# Design review: an antibody Fv against ribosomal protein uL29

Target, large ribosomal subunit protein uL29: MSKIKAADLKELSVEQLEAKLLEAEEESFRLRFRSATEAIDNPTQFRTLRRNVARIKTVLGQKK

Starting Fv: VH: QVQLVQSGAEVKKPGASVKVSCKASGFTFTDYFMHWVRQAPGQRLEWMGWIDLELDLTIYDAKFQGRVTITRDTSASTAYMELSSLRSEDTAVYYCARSDIPDEGIDVWGQGTLVTVSS VL: DIVMTQSPDSLAVSLGERATINCKSSQSLFYSVFGTNDLAWYQQKPGQPPKLLIYWASTRASGVPDRFSGSGSGTDFTLTISSLQAEDVAVYYCKQDRSGSTFGGGTKVEIK

Predicted starting complex, target first:
């Protein structure tokens, strides 16, 4: 997941934010699987993903 | 050296507001989340909320929702916490503290700011 | 709302002996998206801010001595100090990060 701006997140619907959260879950699986099978550690991508998930969940909470 | 330096102790009357500052140095300010945590005398630590210092996105614990406002000034590398409608039970030491990832744990803490609320 | 319960409230341990602190949450702290248990441990000495020891239940923070270790999953977690040193006299707190954050009530560790 690329960098996310707050304005972009706040403009999204609950459904669009839930879709982004699901996309993040899929990306987490890909990173964990790649780390386990390719012996490649992606700490920067893991960090970015966890930060973005926290941001998405925060905006979702504000809309619900 | 990574450092968070908070503003000095405050004495307030019930019903007033307090604004505590937290100046950061030794790191890229906008790379982090800033938390505010308080501790009343002899009591457990109590998380109040955090701010995404890059996006200016905030979340507050339900206990403080409506009374707390967390802000930042990126040009001054400074975060702020304002608590309104103060009561005697708001007497506590207030800490700012940073984290890289909000659910990773809080790694650097300010020295704390004592806020005393008394009539 | 996740309730965090620590036990014991206080603990006296001889120098060089093992100290064990327990933390229980009212809900699972496991986050399947990342495969982590979102629990942290902190040390606080009188007049000082807390210091992070452990995050994600078992990951030692940078600069924390090897004698500190965390274990557990789901709702039951443990902080172990394998060989208590004089500088380890403090109050220890667990904190959940699965839904906002909530600290436990603390465990005071003293030298016996």
């Amino acid at each position: 997941m690329s960098k996310i701006k707050a304005a972009d997140l706040k403009e999204l619907s609950v459904e669009q934010l839930e879709a982004k959260l699901l996309e993040a879950e899929e990306e987490s699986f890909r990173l964990r699987f790649r780390s386990a099978t390719e012996a490649i550690d992606n700490p920067t991508q893991f960090r970015t993903l966890r930060r973005n998930v926290a941001r998405i969940k925060t905006v979702l909470g504000q809309k619900k | 050296q990574v450092q968070l330096v908070q503003s000095g102790a405050e004495v307030k009357k019930p019903g007033a507001s307090v604004k505590v500052s937290c100046k950061a140095s030794g790191f890229t300010f906008t790379d982090y989340f800033m938390h505010w945590v308080r501790q009343a005398p002899g009591q457990r630590l109590e998380w109040m909320g955090w701010i995404d210092l890059e996006l200016d996105l905030t979340i507050y614990d339900a206990k403080f929702q409506g009374r707390v406002t967390i802000t930042r000034d990126t040009s001054a590398s400074t975060a702020y916490m304002e608590l309104s409608s103060l009561r005697s039970e708001d007497t506590a030491v207030y800490y700012c503290a940073r984290s890289d990832i909000p659910d990773e744990g809080i790694d650097v803490w300010g020295q704390g700011t004592l806020v005393t609320v008394s009539s | 709302d996740i309730v965090m319960t620590q036990s014991p409230d206080s603990l006296a341990v001889s120098l060089g002996e093992r100290a064990t602190i327990n933390c229980k949450s009212s809900q699972s702290l496991f986050y399947s998206v990342f495969g982590t248990n979102d629990l942290a441990w902190y040390q606080q000495k009188p007049g000082q801010p807390p210091k992070l020891l452990i995050y994600w239940a078992s990951t030692r923070a940078s600069g924390v001595p090897d004698r500190f270790s965390g274990s557990g999953s789901g709702t039951d977690f443990t902080l172990t100090i394998s060989s208590l040193q004089a500088e380890d006299v403090a109050v220890y707190y667990c904190k959940q990060d699965r839904s906002g954050s909530t600290f436990g009530g603390g465990t005071k560790v003293e030298i016996k």

The site was mostly helical and strongly basic. In the starting design, heavy Asp52 and Glu54 paired with target Arg55, heavy Asp100 with target Arg47 and Arg51, and heavy Asp103 and light Asp38 with target Arg50. Heavy Leu55 lay near the target's N-terminus, while light Phe34 rested against target Leu49, Val53 and their neighbors.

Every structure and binding verdict here came from computation, not experiment. Numbering runs sequentially along each chain. Binder residues are marked heavy or light, and all others belong to the target. Each design was built on the current lead, initially the starting Fv, and compared with it.

Design 1. Heavy P102I + light D38E was predicted to render the binder less potent. In CDR-H3, heavy Pro102 had packed on Ala54, whereas isoleucine found no steady contact. Light Glu38 kept the salt bridge to Arg50, but light Thr36 lost its hydrogen bond there. Proline's compact ring may have suited the small alanine better. Neither change was kept.

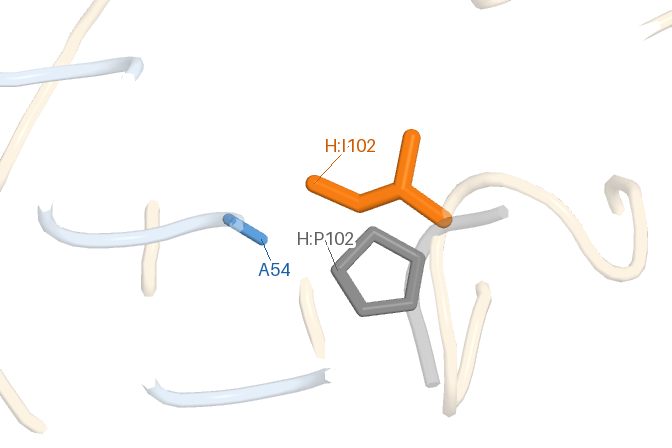
Heavy P102I beside target Ala54, with the old side chain gray, the new one orange and target residues blue. Dashes in these pictures mark polar contacts in a single prediction; a bond that most other predictions lack is treated as absent in the text.

Design 2. Heavy L55F + light S32P improved predicted affinity over the current lead. In CDR-H2, heavy Phe55 kept leucine's contacts with Lys5, Ala6 and Arg55, reached Ile4 and Leu9, and added a backbone hydrogen bond to Lys10. Light Pro32 preserved serine's backbone bond to Arg32. The ring's broader nonpolar coverage was the likelier cause, though the changes were not separated. This became the current lead.

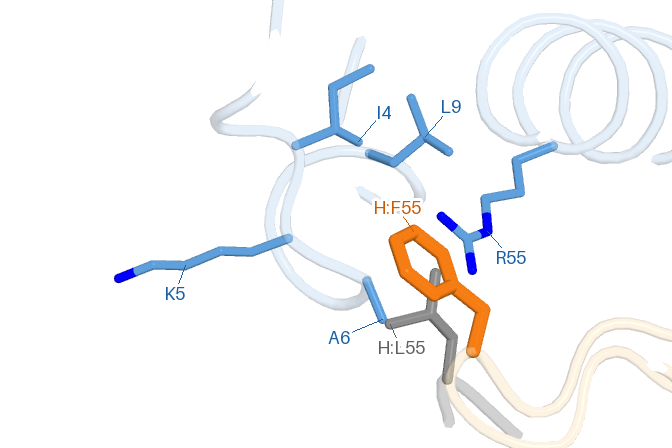
Heavy L55F among target Ile4, Lys5, Ala6, Leu9 and Arg55.

Design 3. Judged against the current lead, heavy Y32Q + heavy E104D conferred essentially no change in predicted binding. Heavy residue 32 only grazed Arg51 in either form, and neither acid at heavy 104 held a steady contact. Heavy Asp31 gained salt bridges to Arg47 and Arg51, without evident benefit. The current lead stayed.

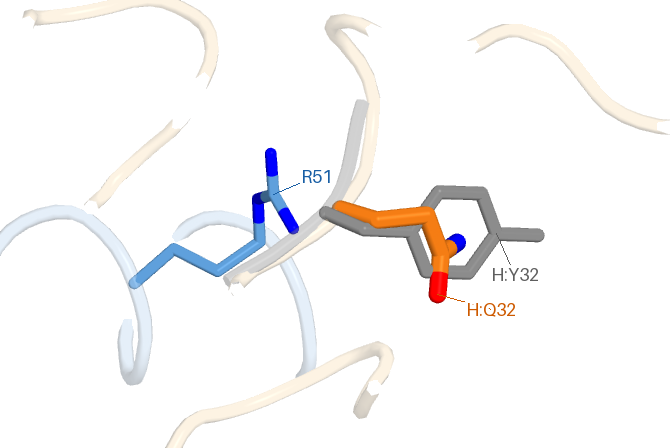
Heavy Y32Q near target Arg51.

Design 4. I'd call heavy T58L + light T36D a big loser for predicted binding. Light Asp36 turned threonine's hydrogen bond with Arg50 into a salt bridge, and heavy residue 58 stayed marginal. However, heavy Phe55 lost Leu9 and Lys10, and heavy Ile59 came off target Thr58. Loosened CDR-H2 packing may have outweighed the new charge pair. Both changes were dropped.

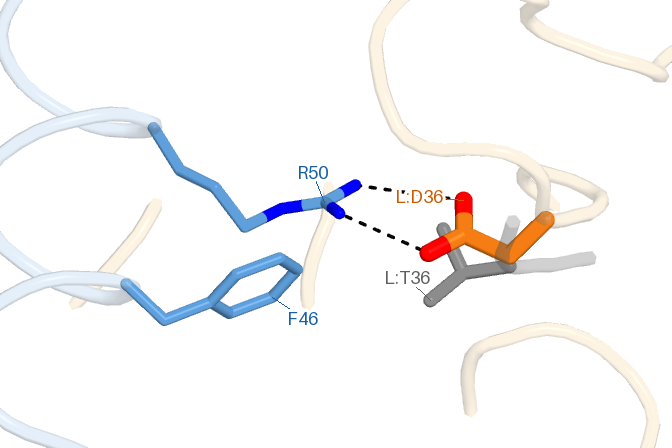
Light T36D with target Phe46 and Arg50.

Design 5. With heavy D103S + light Y31T + light F34W, predicted affinity fell below the current lead's. Heavy Ser103 made a hydrogen bond to Arg50 where aspartate had made a salt bridge. In CDR-L1, light Thr31 lacked tyrosine's hydrogen bond to Lys57, probably being too short. Light Trp34 kept phenylalanine's packing and added a backbone bond to Arg32, but light Trp56 left Arg50. The cost could not be assigned to one change, and none was kept.

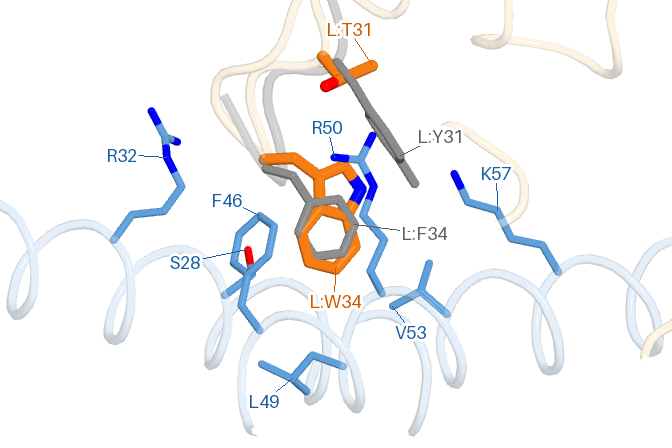
Light F34W + light Y31T with target Ser28, Arg32, Phe46, Leu49, Arg50, Val53 and Lys57.

Design 6. Relative to the current lead, heavy L57P + light Y31W made a far poorer predicted binder. Heavy Leu57 had packed on Lys10, Arg55, Thr58 and Val59, and light Tyr31 had bonded to Lys57. The new complex could not be placed reliably, so no contacts were available to explain the result. It was discarded.

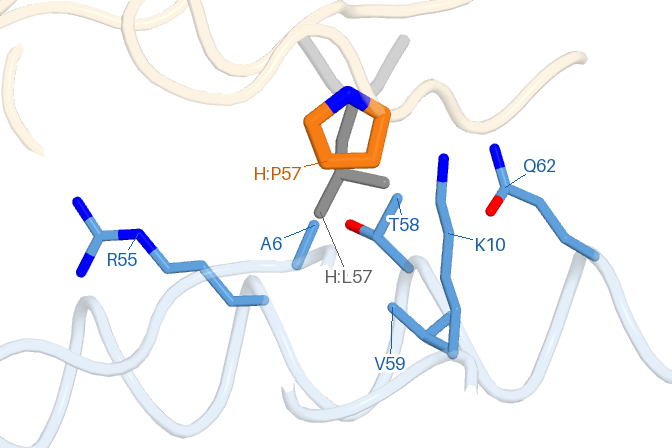
Heavy L57P with target Ala6, Lys10, Arg55, Thr58, Val59 and Gln62.

Design 7. Light F34Y + light G35V + light W56K rendered the binder much less potent in the prediction. Light Phe34 had nestled against Ser28, Phe46, Leu49, Arg50 and Val53, but tyrosine merely brushed the area. Light Val35 lost glycine's faint touch on Arg32. In CDR-L2, light Lys56 gave up tryptophan's packing on Phe46 and Arg50, plausibly a poor trade beside a positive residue. All three were rejected.

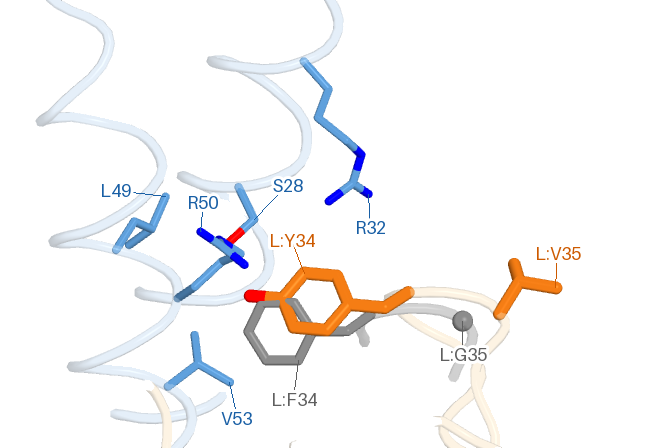
Light F34Y + light G35V near target Ser28, Arg32, Leu49, Arg50 and Val53, with the old binder superposed on the new pose.

Design 8. Light G35Q + light D38L brought a decline in computed affinity from the current lead. Light Gln35 packed on Arg32, which glycine had only skimmed, but light Leu38 could not replace aspartate's salt bridge to Arg50. Heavy Asp103 switched from Arg50 to Lys57, and light Tyr31 lost its bond to Lys57. Stripping two acidic partners from Arg50 probably hurt. The current lead stood.

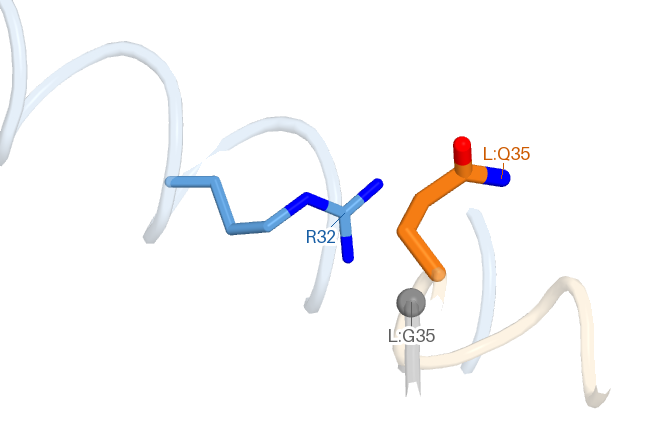
Light G35Q beside target Arg32, with the old binder superposed on the new pose.

Design 9. Against the current lead, heavy F55L + heavy I101G diminished predicted binding. Restoring heavy Leu55 gave up Leu9 and Lys10, consistent with the ring's value. Heavy Gly101 had no side chain to take over isoleucine's packing on Arg47 and Arg50, and heavy Asp100 lost its salt bridge to Arg51. Neither change was carried forward.

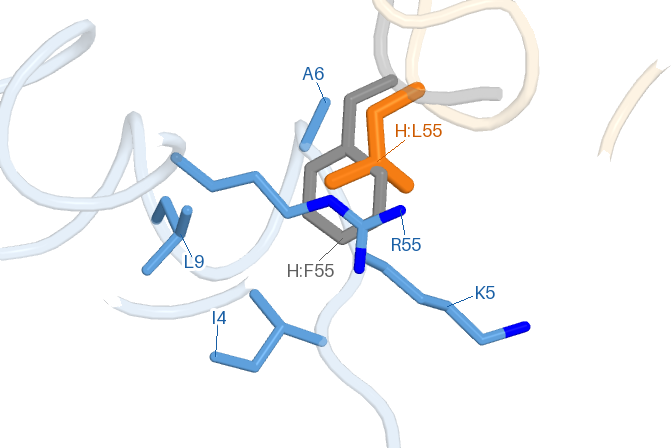
Heavy F55L among target Ile4, Lys5, Ala6, Leu9 and Arg55.

Design 10. I'd call heavy Y32Q + heavy I101S + light F30Y a winner for predicted binding. Heavy Gln32 remained peripheral, while heavy Asp31 again gained salt bridges to Arg47 and Arg51. Heavy Ser101 traded isoleucine's packing for glancing contact with Arg50 and Arg51, and light Tyr30 newly brushed Arg32. A small polar residue may have suited the arginine cluster, but heavy Asp100 lost a salt bridge, and the contacts did not fully explain the gain. This became the current lead.

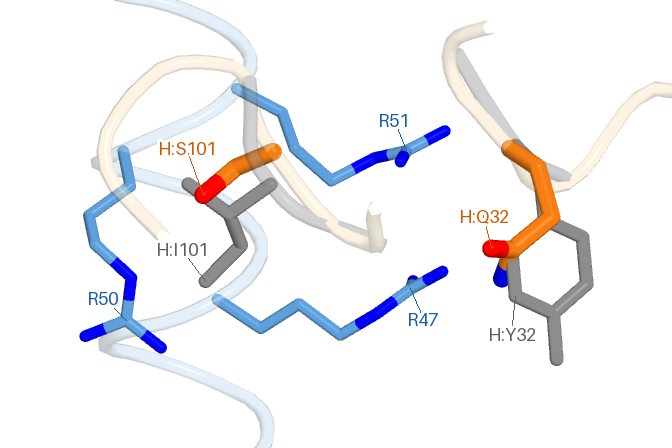
Heavy I101S + heavy Y32Q near target Arg47, Arg50 and Arg51.

Design 11. Heavy T58D + light Y30K left predicted affinity below that of the current lead. Heavy Asp58 made a backbone hydrogen bond to Gln62, which threonine had hardly reached. Light Lys30 lost tyrosine's slight contact with Arg32, perhaps through charge repulsion. Heavy Ile59 also left target Thr58, and light Val33 lost its backbone bond to Ser28. Both changes were dropped.

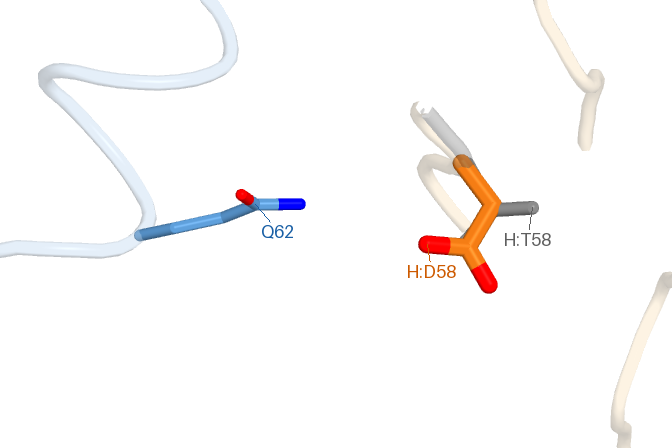
Heavy T58D beside target Gln62.

Design 12. Relative to the current lead, heavy D56V + heavy S101V + light Y31F was modelled as a much poorer binder. Heavy Val56 lost aspartate's faint contact with Lys10, while heavy Val101 packed more closely than serine on Arg50 and Arg51. Light Phe31 packed on Val53 and Lys57 but lacked the hydroxyl to bond with that lysine. Exchanging polar groups for nonpolar ones apparently did not suit this charged surface. None was kept.

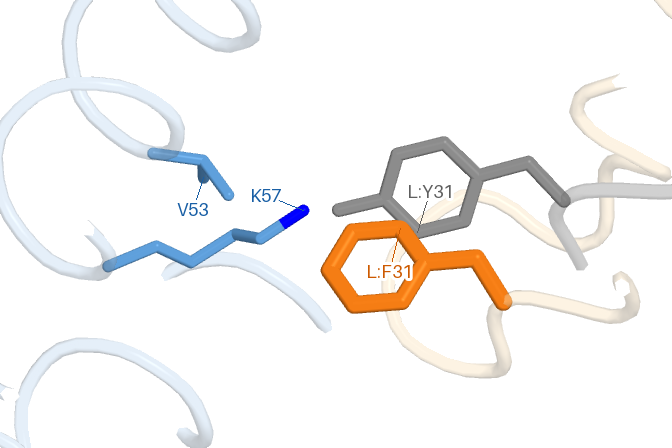
Light Y31F with target Val53 and Lys57.

Design 13. Heavy Q32A + heavy E54D + heavy F55Y was predicted to leave potency about the same. Heavy Ala32 stayed marginal, and the shorter heavy Asp54 paired with Lys3 instead of Arg55. Heavy Tyr55 kept the ring's packing, added Lys3, and hydrogen-bonded to the Ile4 backbone while losing the bond to Lys10. Either aromatic seemed to fit there. The current lead was retained.

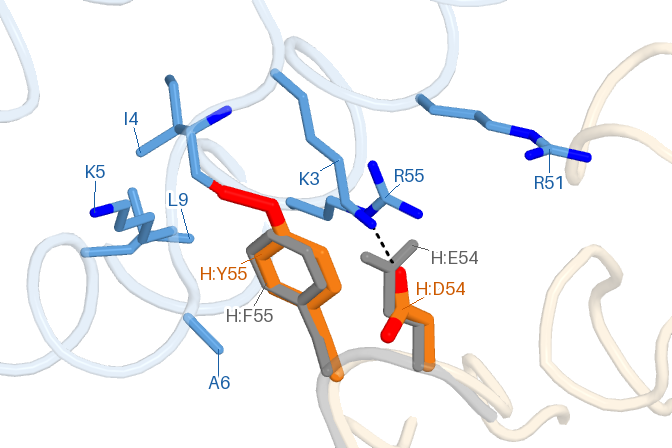
Heavy F55Y + heavy E54D with target Lys3, Ile4, Lys5, Ala6, Leu9, Arg51 and Arg55.

Design 14. For heavy Q32Y + heavy P102T, computed affinity declined from the current lead. With heavy Tyr32 restored, heavy Asp31 lost both salt bridges, suggesting that the bulky neighbor hindered them. Heavy Thr102 only skimmed Ala54, where proline had packed. Both changes were rejected.

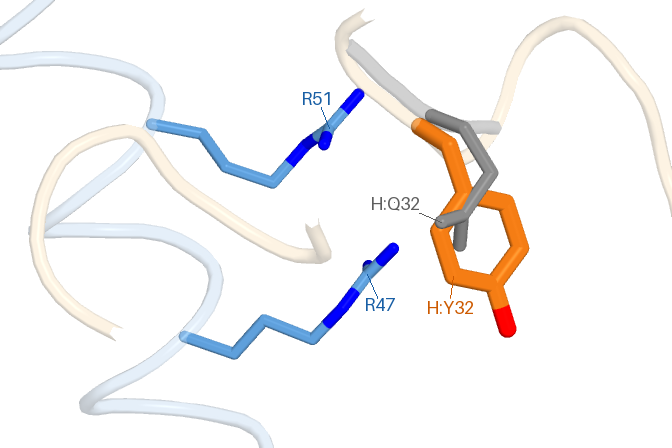
Heavy Q32Y near target Arg47 and Arg51.

Design 15. Judged against the current lead, heavy F55L + heavy L57V + light F34L sharply diminished predicted binding. Heavy Leu55 held only Ala6 and Arg55, heavy Val57 no longer reached Arg55, and light Leu34 lost packing on Ser28 and Leu49. Shrinking three nonpolar side chains probably left both ends of the interface underfilled. The design was set aside.

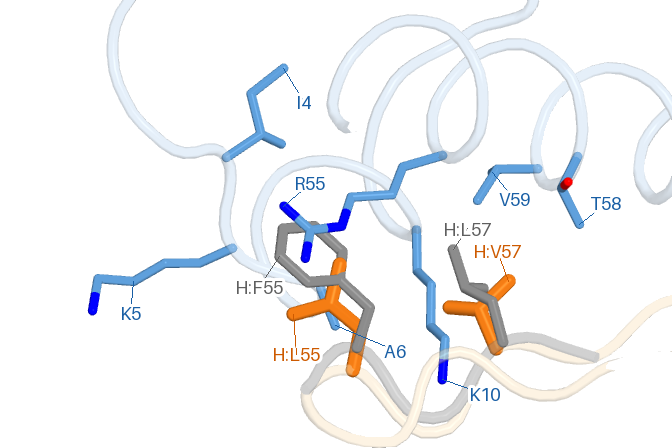
Heavy F55L + heavy L57V with target Ile4, Lys5, Ala6, Lys10, Arg55, Thr58 and Val59.

Design 16. I'd call heavy D52N + heavy L57Y + light V33G a loser by a wide predicted margin. Neutral heavy Asn52 exchanged the Arg55 salt bridge for a hydrogen bond to target Thr58. Heavy Tyr57 shifted toward Gly61 and Gln62, perhaps too large for leucine's place, and heavy Phe55 left Ile4 and Lys5. Light Gly33 added a backbone bond to Arg32 but lost valine's packing on Glu25. The current lead stayed.

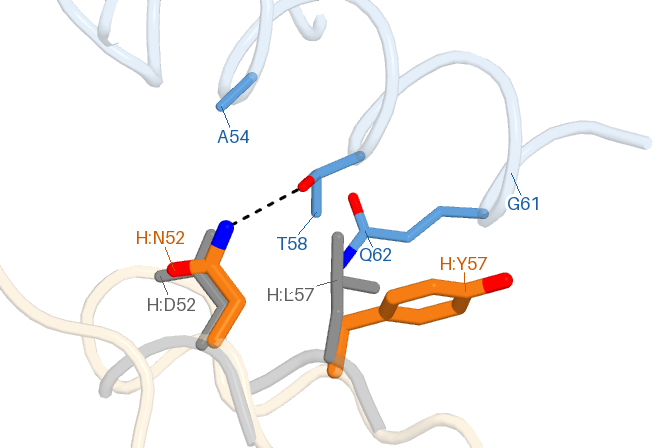
Heavy L57Y + heavy D52N near target Ala54, Thr58, Gly61 and Gln62, with the old binder superposed on the new pose.

Design 17. With heavy L57P + light V33F, predicted affinity dropped far below the current lead's. Heavy Pro57 kept target Thr58 and Val59 but exchanged Lys10 and Arg55 for Ala6 and Gln62, while heavy Phe55 lost Ile4 and Leu9. Light Phe33 still packed on Glu25, with its backbone bond moving from Ser28 to Phe29. Proline may have distorted CDR-H2. Neither change was kept.

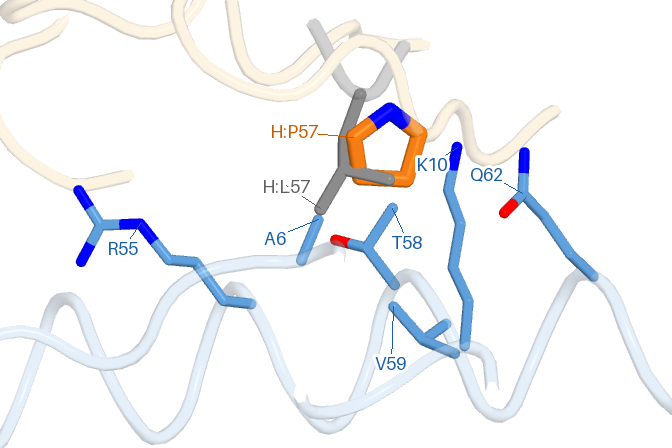
Heavy L57P among target Ala6, Lys10, Arg55, Thr58, Val59 and Gln62.

Design 18. Relative to the current lead, heavy D103S + heavy E104D made a better predicted binder. Heavy Asp103 had by now only been packing on Arg50, and serine largely withdrew. Heavy Asp104 formed a salt bridge to Arg50 that glutamate had lacked, and heavy Glu54 gained one to Arg51. Neither change had brought a gain in its earlier combination, so the two may have worked together to reposition the charge. Both were kept.

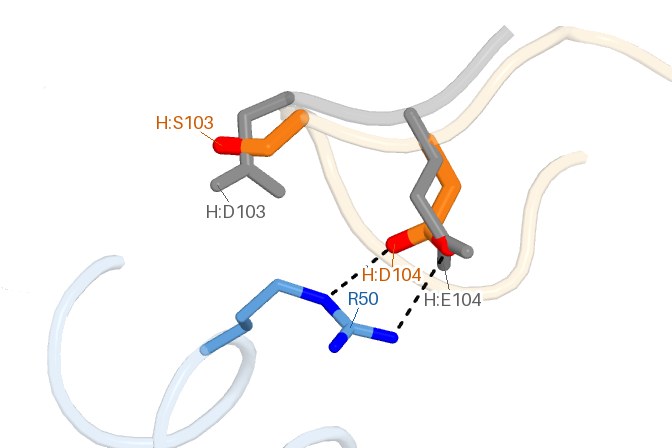
Heavy D103S + heavy E104D beside target Arg50.

Design 18 was the best overall, with a confidently modelled interface and far better predicted binding than the start. It carried heavy Y32Q + L55F + I101S + D103S + E104D and light F30Y + S32P.

Final Fv: VH: QVQLVQSGAEVKKPGASVKVSCKASGFTFTDQFMHWVRQAPGQRLEWMGWIDLEFDLTIYDAKFQGRVTITRDTSASTAYMELSSLRSEDTAVYYCARSDSPSDGIDVWGQGTLVTVSS VL: DIVMTQSPDSLAVSLGERATINCKSSQSLYYPVFGTNDLAWYQQKPGQPPKLLIYWASTRASGVPDRFSGSGSGTDFTLTISSLQAEDVAVYYCKQDRSGSTFGGGTKVEIK

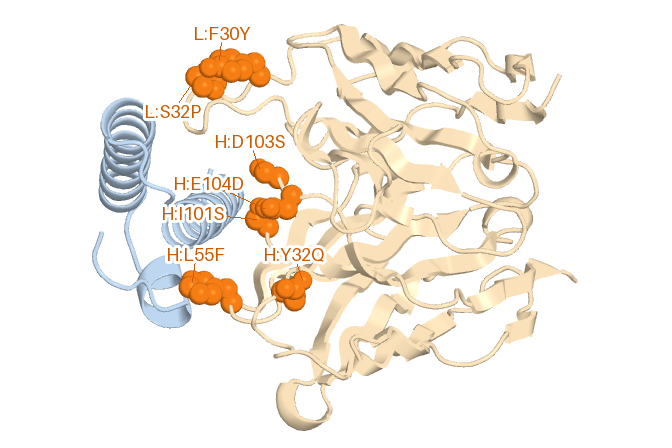
The final complex, with the target pale blue, the binder pale orange and side chains that differ from the start as orange spheres.

No change was tested alone, so preferences at single positions remain inferences. The predictions favored well-placed acids against the target's arginines: heavy Asp31 and Asp100 at Arg47, heavy Asp31 and Glu54 at Arg51, heavy Asp52 and Glu54 at Arg55, and heavy Asp104 at Arg50. Nearby, they favored a residue smaller than tyrosine at heavy 32 and serine at heavy 101 and 103.

Around that charged core, they favored an aromatic at heavy 55 against Ile4, Ala6 and Leu9, leucine at heavy 57 against Val59, and proline at heavy 102 against Ala54. On the other chain, they favored light Phe34 against Leu49 and Val53, light Trp56 against Arg50, and the hydroxyl of light Tyr31 for Lys57. The predictions argued against replacing heavy Leu57 or light Phe34, introducing lysines near this basic face, neutralizing heavy Asp52 or light Asp38, and gaining a salt bridge at the expense of CDR-H2 packing.